# Reviewing side-chain swaps in a minibinder for ribosomal protein uL23

The chosen site on large ribosomal subunit protein uL23 mixes greasy side chains with charged and polar ones, across a few strands and a neighbouring helix. A binder has to cover the hydrophobic parts without stranding the polar groups beside them, away from both water and a partner.

Target sequence: MSMTEVKISEERKYDIVRAPVITEKATLIGEHGQVIFRVPLDATKPEIKAAVEGLFKVKVKAVNTLRSKGKVKRFRGTVGKRSDTKKAIVTLAEGHSIDVTTGI

Starting binder, 82 residues: SPEEKVRRILRKMRRILRKAERAVRRGRAKRLADILTLLLYDVYEEARDDEGLEEYMEEIQRLFREVYEYIYRKAEEEAERQ

Predicted complex (target, then binder):
Amino acid sequence: MSMTEVKISEERKYDIVRAPVITEKATLIGEHGQVIFRVPLDATKPEIKAAVEGLFKVKVKAVNTLRSKGKVKRFRGTVGKRSDTKKAIVTLAEGHSIDVTTGI
Amino acid sequence: SPEEKVRRILRKMRRILRKAERAVRRGRAKRLADILTLLLYDVYEEARDDEGLEEYMEEIQRLFREVYEYIYRKAEEEAERQ
């Protein structure tokens, strides 16, 4: 068991699931029941699972995340960091889907 | 130039394919499939966000699909053996 279940508030669920990132073509990743979301840097895999299941009423089989580093910039001798981003790839249980065609 | 940018994008995607091939040889395709896909998507997103590459997006999407389908085909084969 690699993922602990958690309870999170409705407000946190909406903060985590802001919009799907990928919907380009039916054949890109949808064939394997997957959806990619941009999520807050502090979102954990259990939180993401809870948010997706709660908001979309689906069963989530797996969640994996990747943090992408922002570029480091110097401005007048001060180090400024561009925003890091985090993406989650969510695998849905068989027979479940999320409709991402609504504009994302 | 746009041509140099496209070559760099495709090279990055092929490097991810080589990572996937190594994962397959080491019996880690199932474990690493999702992470490799997220890395692949980051490269795809870099290309999509560059307006100068729009005319090359069909070629880029074709390689994306090839790598993505390799990753999950091998992950499924590995899972069936276990």
């Amino acid at each position: 068991m690699s993922m602990t279940e958690v309870k999170i508030s409705e407000e946190r669920k909406y903060d985590i699931v802001r919009a799907p990132v990928i919907t380009e073509k039916a054949t890109l990743i949808g064939e394997h029941g997957q959806v990619i979301f941009r999520v807050p840097l502090d979102a954990t895999k259990p939180e993401i699972k809870a948010a997706v299941e709660g908001l979309f009423k689906v069963k989530v089989k797996a969640v994996n995340t990747l943090r992408s580093k922002g570029k480091v910039k110097r401005f007048r001798g001060t180090v400024g960091k561009r925003s890091d981003t985090k993406k989650a790839i969510v695998t849905l249980a068989e027979g479940h889907s999320i409709d991402v065609t609504t504009g994302i | 130039s746009p041509e140099e940018k496209v070559r760099r994008i495709l090279r990055k995607m092929r490097r991810i394919l080589r990572k996937a091939e190594r994962a397959v040889r080491r019996g880690r395709a199932k474990r690493l499939a999702d992470i490799l896909t997220l890395l692949l998507y980051d490269v795809y997103e870099e290309a999509r966000d560059d307006e100068g590459l729009e005319e090359y997006m069909e070629e880029i999407q074709r390689l994306f699909r090839e790598v993505y389908e390799y990753i999950y085909r091998k992950a499924e084969e590995e899972a069936e053996r276990q």

Helix 2 of the binder lies against the target's strands, and helix 3 reaches the target's helix. All structures here are computed, as is every verdict on whether binding rises, falls or holds; nothing is measured. Each mutant is compared with the parent sequence, meaning the best design so far. Swaps always refer to binder residues.

## I35S

Binder I35, in helix 2, only grazes target N64 and T65. Swapping it for serine is predicted to be severely damaging, and no reliable bound arrangement emerges. So slight a contact hardly explains this; isoleucine may instead support the binder's own fold, which a small polar residue would do poorly.

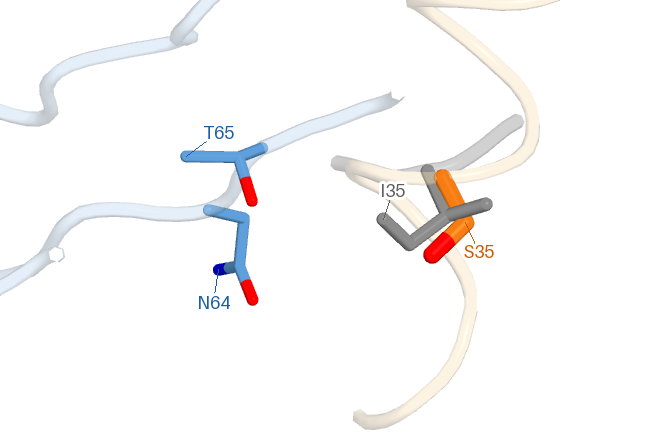
I35S near target N64 and T65, with the old side chain gray, the new one orange and target residues blue. The close-ups each come from a single predicted structure, whose polar contacts are dashed; only those that persist from model to model count as bonds in the text.

## T37N and L38A

In helix 2, T37 rests on target I89, while L38 nestles among target I36, T65, L66, K87 and I89. The mutant comes out far behind in the prediction and cannot be placed with confidence. Alanine probably leaves a hydrophobic hollow unfilled, though the more polar asparagine may share the blame.

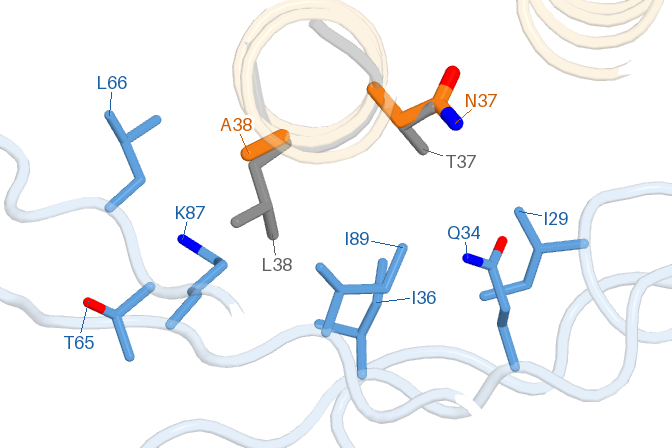
L38A and T37N, laid onto the parent's pose, near target I36, T65, L66, K87 and I89.

## R65W

R65, in helix 3, brushes target T27 and L28. Tryptophan here is predicted to be tolerated, with no clear gain, so the parent sequence stays. The ring settles on target L28 while binder F64 loses touch with it, suggesting that one contact simply replaces another.

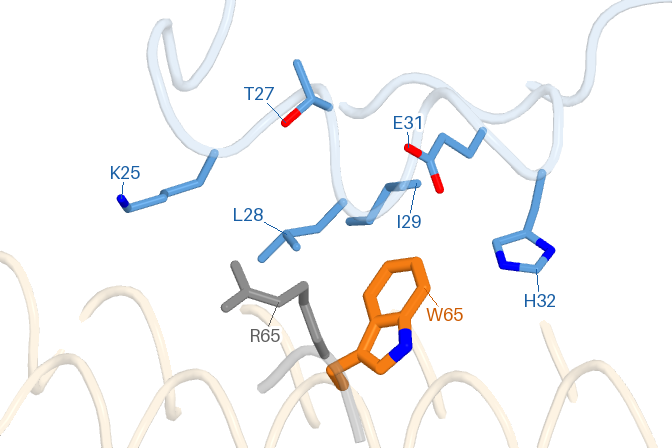
R65W beside target T27 and L28.

## D34E and Y68N

D34 in helix 2 hydrogen-bonds to target Q34 and N64 and lies against N64 and I89. Y68 in helix 3 covers target L28, I29 and H32, with hydrogen bonds to Q34 and the I29 backbone. The modelled interaction gets much weaker, leaving no trustworthy pose. A longer acid may overshoot its partners, and asparagine offers little hydrophobic cover, but the effects cannot be separated.

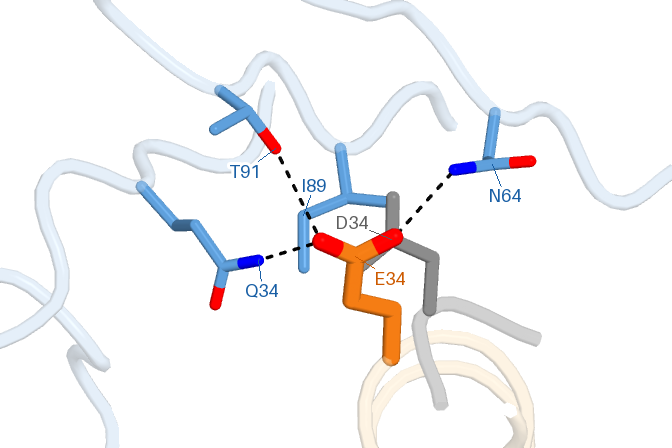
D34E with target Q34, N64, I89 and T91.

## D42L and R65W

D42, in helix 2, forms a hydrogen bond with target S68 and a salt bridge with K87; R65 skims target T27 and L28. This pair is predicted to weaken binding drastically, and the binder finds no dependable placement. Since R65W alone is neutral, D42L is the likely cause: leucine can make neither polar interaction.

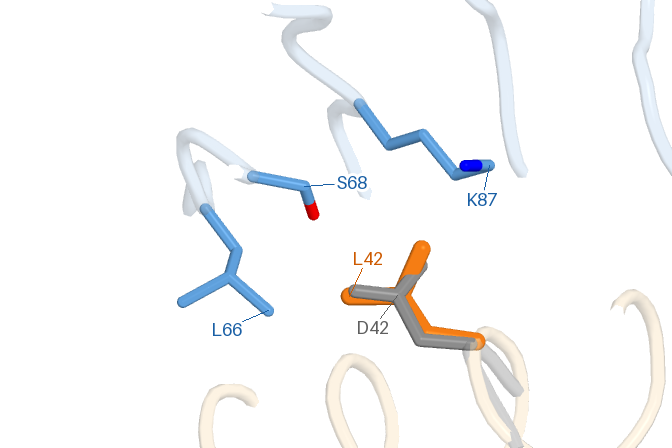
D42L, laid onto the parent's pose, near target L66, S68 and K87.

## Y41V

Y41, in helix 2, touches target V21, I36 and K87 and hydrogen-bonds to the V21 backbone. Valine is predicted to be advantageous, and Y41V enters the parent sequence.

V41 retains only the K87 contact. Binder L38 also lets go of target K87, F64 leaves target I29, and Y68 loses its bond to that residue's backbone. These losses do not explain the gain; perhaps a smaller side chain lets the helix sit more comfortably.

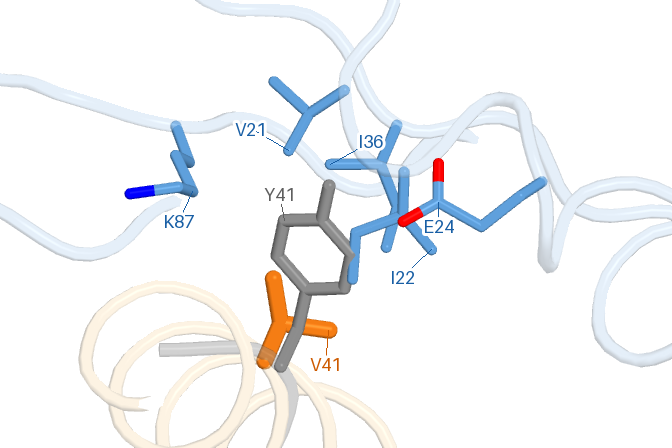
Y41V among target V21, I36 and K87.

## E45F and R65V

E45 in helix 2 lies on target V21 and forms salt bridges with R38 and K87, while R65 now leans on target L28. The mutant is far inferior by the score, with no convincing docked structure. Phenylalanine cannot pair with those positive charges, and valine is a poor helix former, so either could contribute.

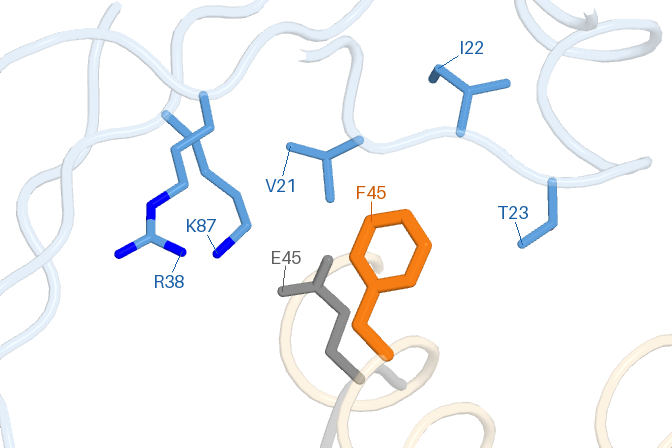
E45F near target V21, R38 and K87.

## D49E and Q61Y

D49 in helix 2 has no lasting target contact, and Q61 in helix 3 rests against target K25. Together the swaps are predicted to strengthen binding, and both are kept.

E49 remains clear of the target, whereas Y61 spans target K25 and L28. Binder Y44 and F64 now reach target I22, and binder R48 meets target E24. A ring lying across lysine's carbon chain and a leucine plausibly helps, although glutamate's greater helix preference may also matter.

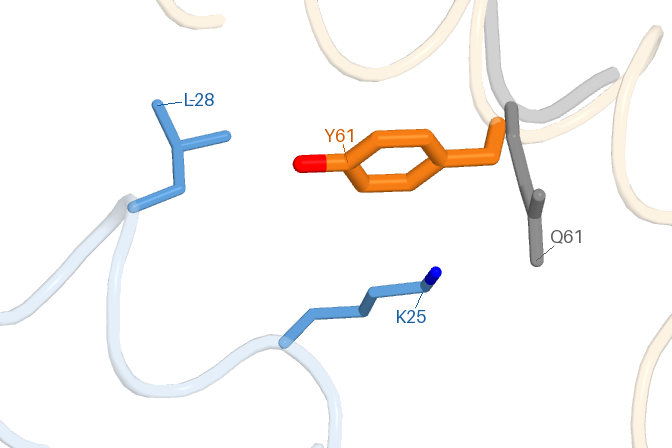
Q61Y with target K25 and L28.

## I35M and D42W

I35 still only skirts target N64 and T65, and D42 engages target S68 and K87. In the prediction this mutant falls far behind, without a credible binding mode. Tryptophan removes the charge and adds bulk, consistent with a need for an acid at 42, but methionine's share is unknown.

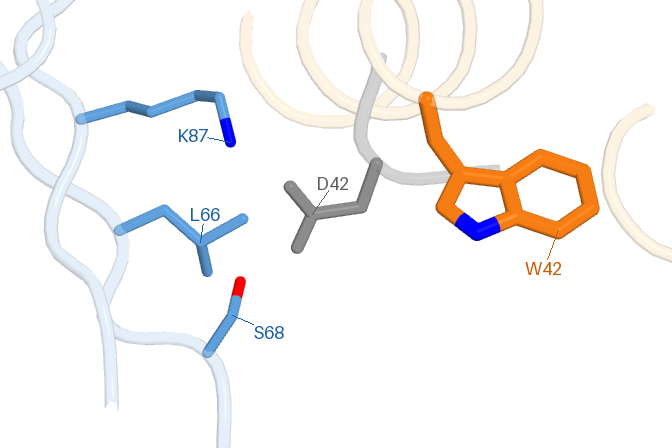
D42W near target L66, S68 and K87.

## L39R

L39, in helix 2, sits against target L66. Arginine leaves the modelled interaction essentially unchanged and is not adopted. It also touches L66, presumably through its carbon chain, with the charged tip free to face water.

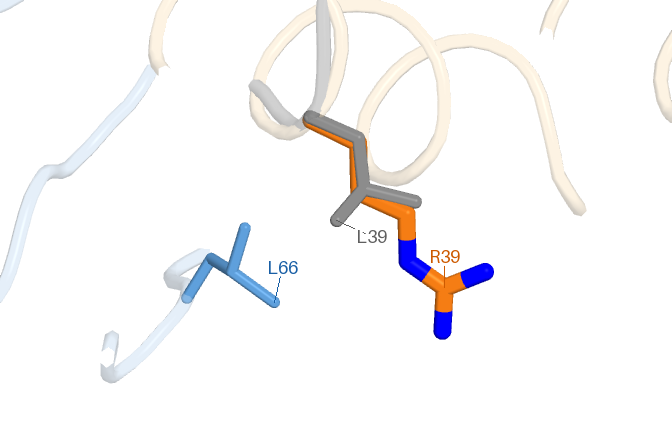
L39R beside target L66.

## R48E

R48, in helix 2, contacts target E24 and forms a salt bridge with it. Reversing the charge is predicted to be tolerated, and the parent sequence stands.

E48 makes no steady contact, and the binder shifts. Its V41 and Y44 leave target I22 and its E45 leaves target V21, while its K30 gains a salt bridge to target E31 and a hydrogen bond to T91. The new interactions may offset the lost ones.

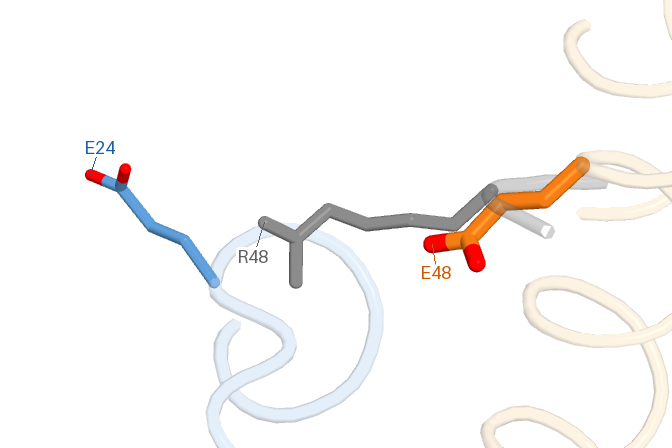
R48E near target E24.

## E69R

E69, in helix 3, hydrogen-bonds to target H32. With arginine, the modelled interaction gets far weaker.

R69 finds no stable partner. Binder L39, V41 and E45 lose their contacts with target L66, I22 and V21 respectively, though binder Y44 reaches target K25 and Y72 bonds to target E31. Losing an acceptor for the histidine may unsettle the wider interface.

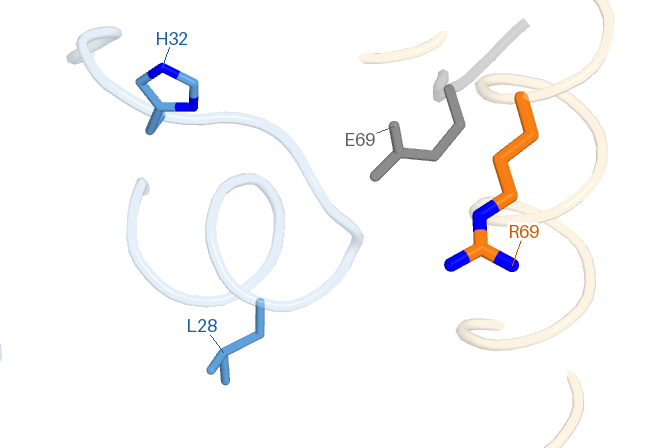
E69R near target L28 and H32.

## Y61W and F64Y

In helix 3, Y61 covers target K25 and L28, and F64 touches target I22 and L28. The mutant is inferior by the score. W61 keeps only K25, Y64 keeps only I22, and binder R48 slips off target E24. Both rings leaving L28 suggests a poorer fit, though neither swap is tested alone.

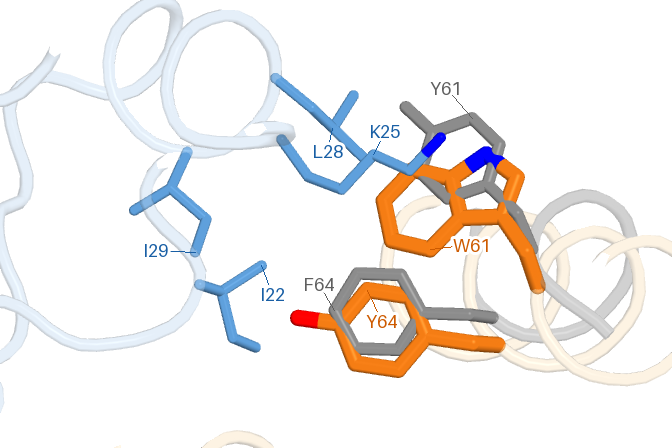
F64Y and Y61W with target I22, K25, L28 and I29.

## E69D

This swap shortens E69, the hydrogen-bond partner of target H32, by one carbon. It is predicted to be damaging, though less so than arginine. D69 merely grazes target L28, and binder R48 loses its packing against target E24. Charge alone seems insufficient: reaching the histidine probably takes glutamate's length.

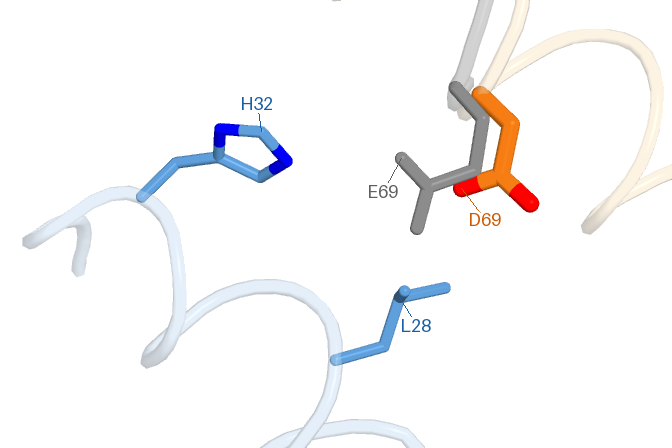
E69D near target L28 and H32.

## T37M and Y61H

T37 lies on target I89, and Y61 on target K25 and L28. The combination is predicted to weaken binding greatly.

M37 still meets I89, while H61 touches and hydrogen-bonds to K25 but misses L28. Binder F64 leaves target I22, and binder L38 regains target K87. Reduced hydrophobic cover or crowding by methionine could be responsible.

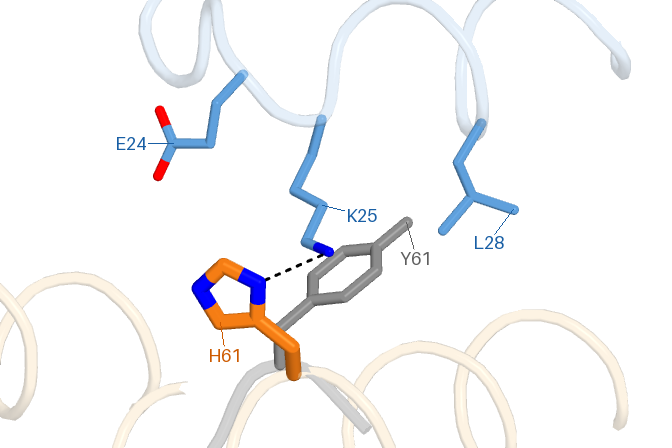
Y61H with target E24, K25 and L28.

## R62A and Y68L

Both sit in helix 3. R62 has no persistent target contact; Y68 covers target L28, I29 and H32 and hydrogen-bonds to Q34. The mutant comes out ahead in the prediction and becomes the parent sequence.

A62 stays away from the target. L68 holds on to L28 and I29, and binder Y72 takes up the bond to target Q34. Leucine appears to supply the hydrophobic surface that asparagine lacks, although helix-favoring alanine may contribute too.

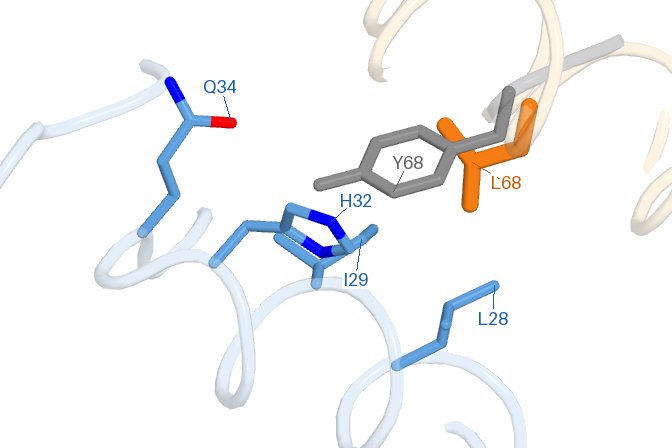
Y68L among target L28, I29, H32 and Q34.

## R48E

In the updated parent sequence, R48 makes only glancing contact with target E24. This time the modelled interaction gets weaker with glutamate.

E48 again has no steady partner, and the binder moves. Its K30 bonds to target T91 and its L38 touches target K87, but its R31 approaches the like-charged target K45. Binder L68 loses target L28, and Y72 loses target H32 and Q34. Repulsion from E24 may drive both shifts, with the cost depending on which other contacts give way.

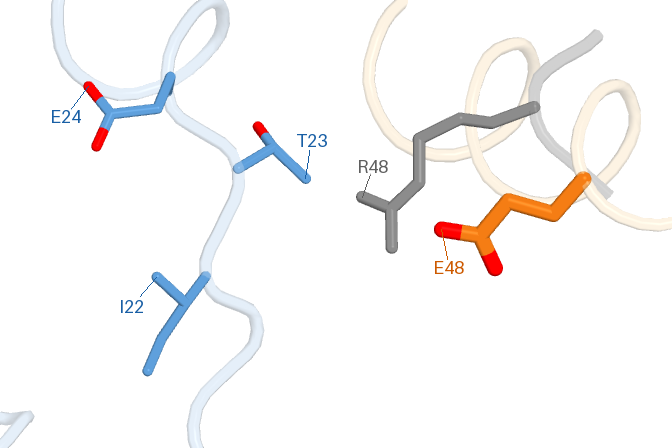
R48E near target I22, T23 and E24.

## L39R

L39 still rests on target L66 in this parent sequence. The score again rates arginine about equal, so leucine stays. R39 only brushes L66, and binder L38 picks up target K87. This contact with L66 appears forgiving.

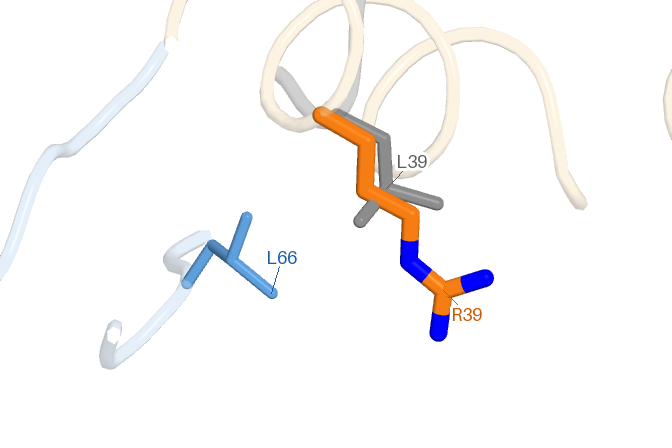
L39R next to target L66.

## The design with Y41V, D49E, Q61Y, R62A and Y68L

The best design carries these five swaps. It is far superior to the start by the score, with a confidently predicted interface.

Final sequence: SPEEKVRRILRKMRRILRKAERAVRRGRAKRLADILTLLLVDVYEEAREDEGLEEYMEEIYALFREVLEYIYRKAEEEAERQ

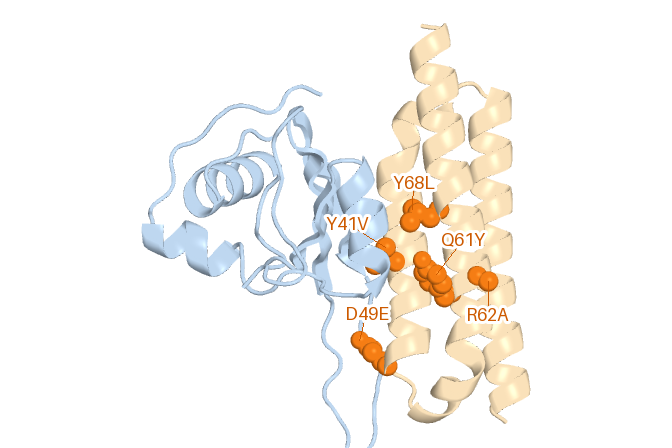
The final complex, with the target pale blue, the binder pale orange and side chains that differ from the start as orange spheres.

Against the target's strands, the predictions favor a hydrophobic center with polar edges. Binder L38 covers target I36, T65, L66 and I89, with binder T37 also on I89. Binder D34 bonds to target Q34 and N64, and binder D42 to target S68 and K87. Valine is preferred to tyrosine at 41, while 39 accepts leucine or arginine. The evidence for 34, 37 and 38 comes only from paired swaps.

Against the target's helix, the favored design places leucine at 68 over target L28 and I29, tyrosine at 61 on target K25, and tyrosine at 72 on target I29 and H32, bonding to Q34. Glutamate is preferred at 69, although its bond to H32 does not persist in the final model.

The predictions argue against serine at 35, a hydrophobic replacement for D42, arginine or aspartate at 69, and, in the final design, an acid at 48. Less certainly, they discourage shrinking L38, making 68 small and polar, or trading E45 for an aromatic ring.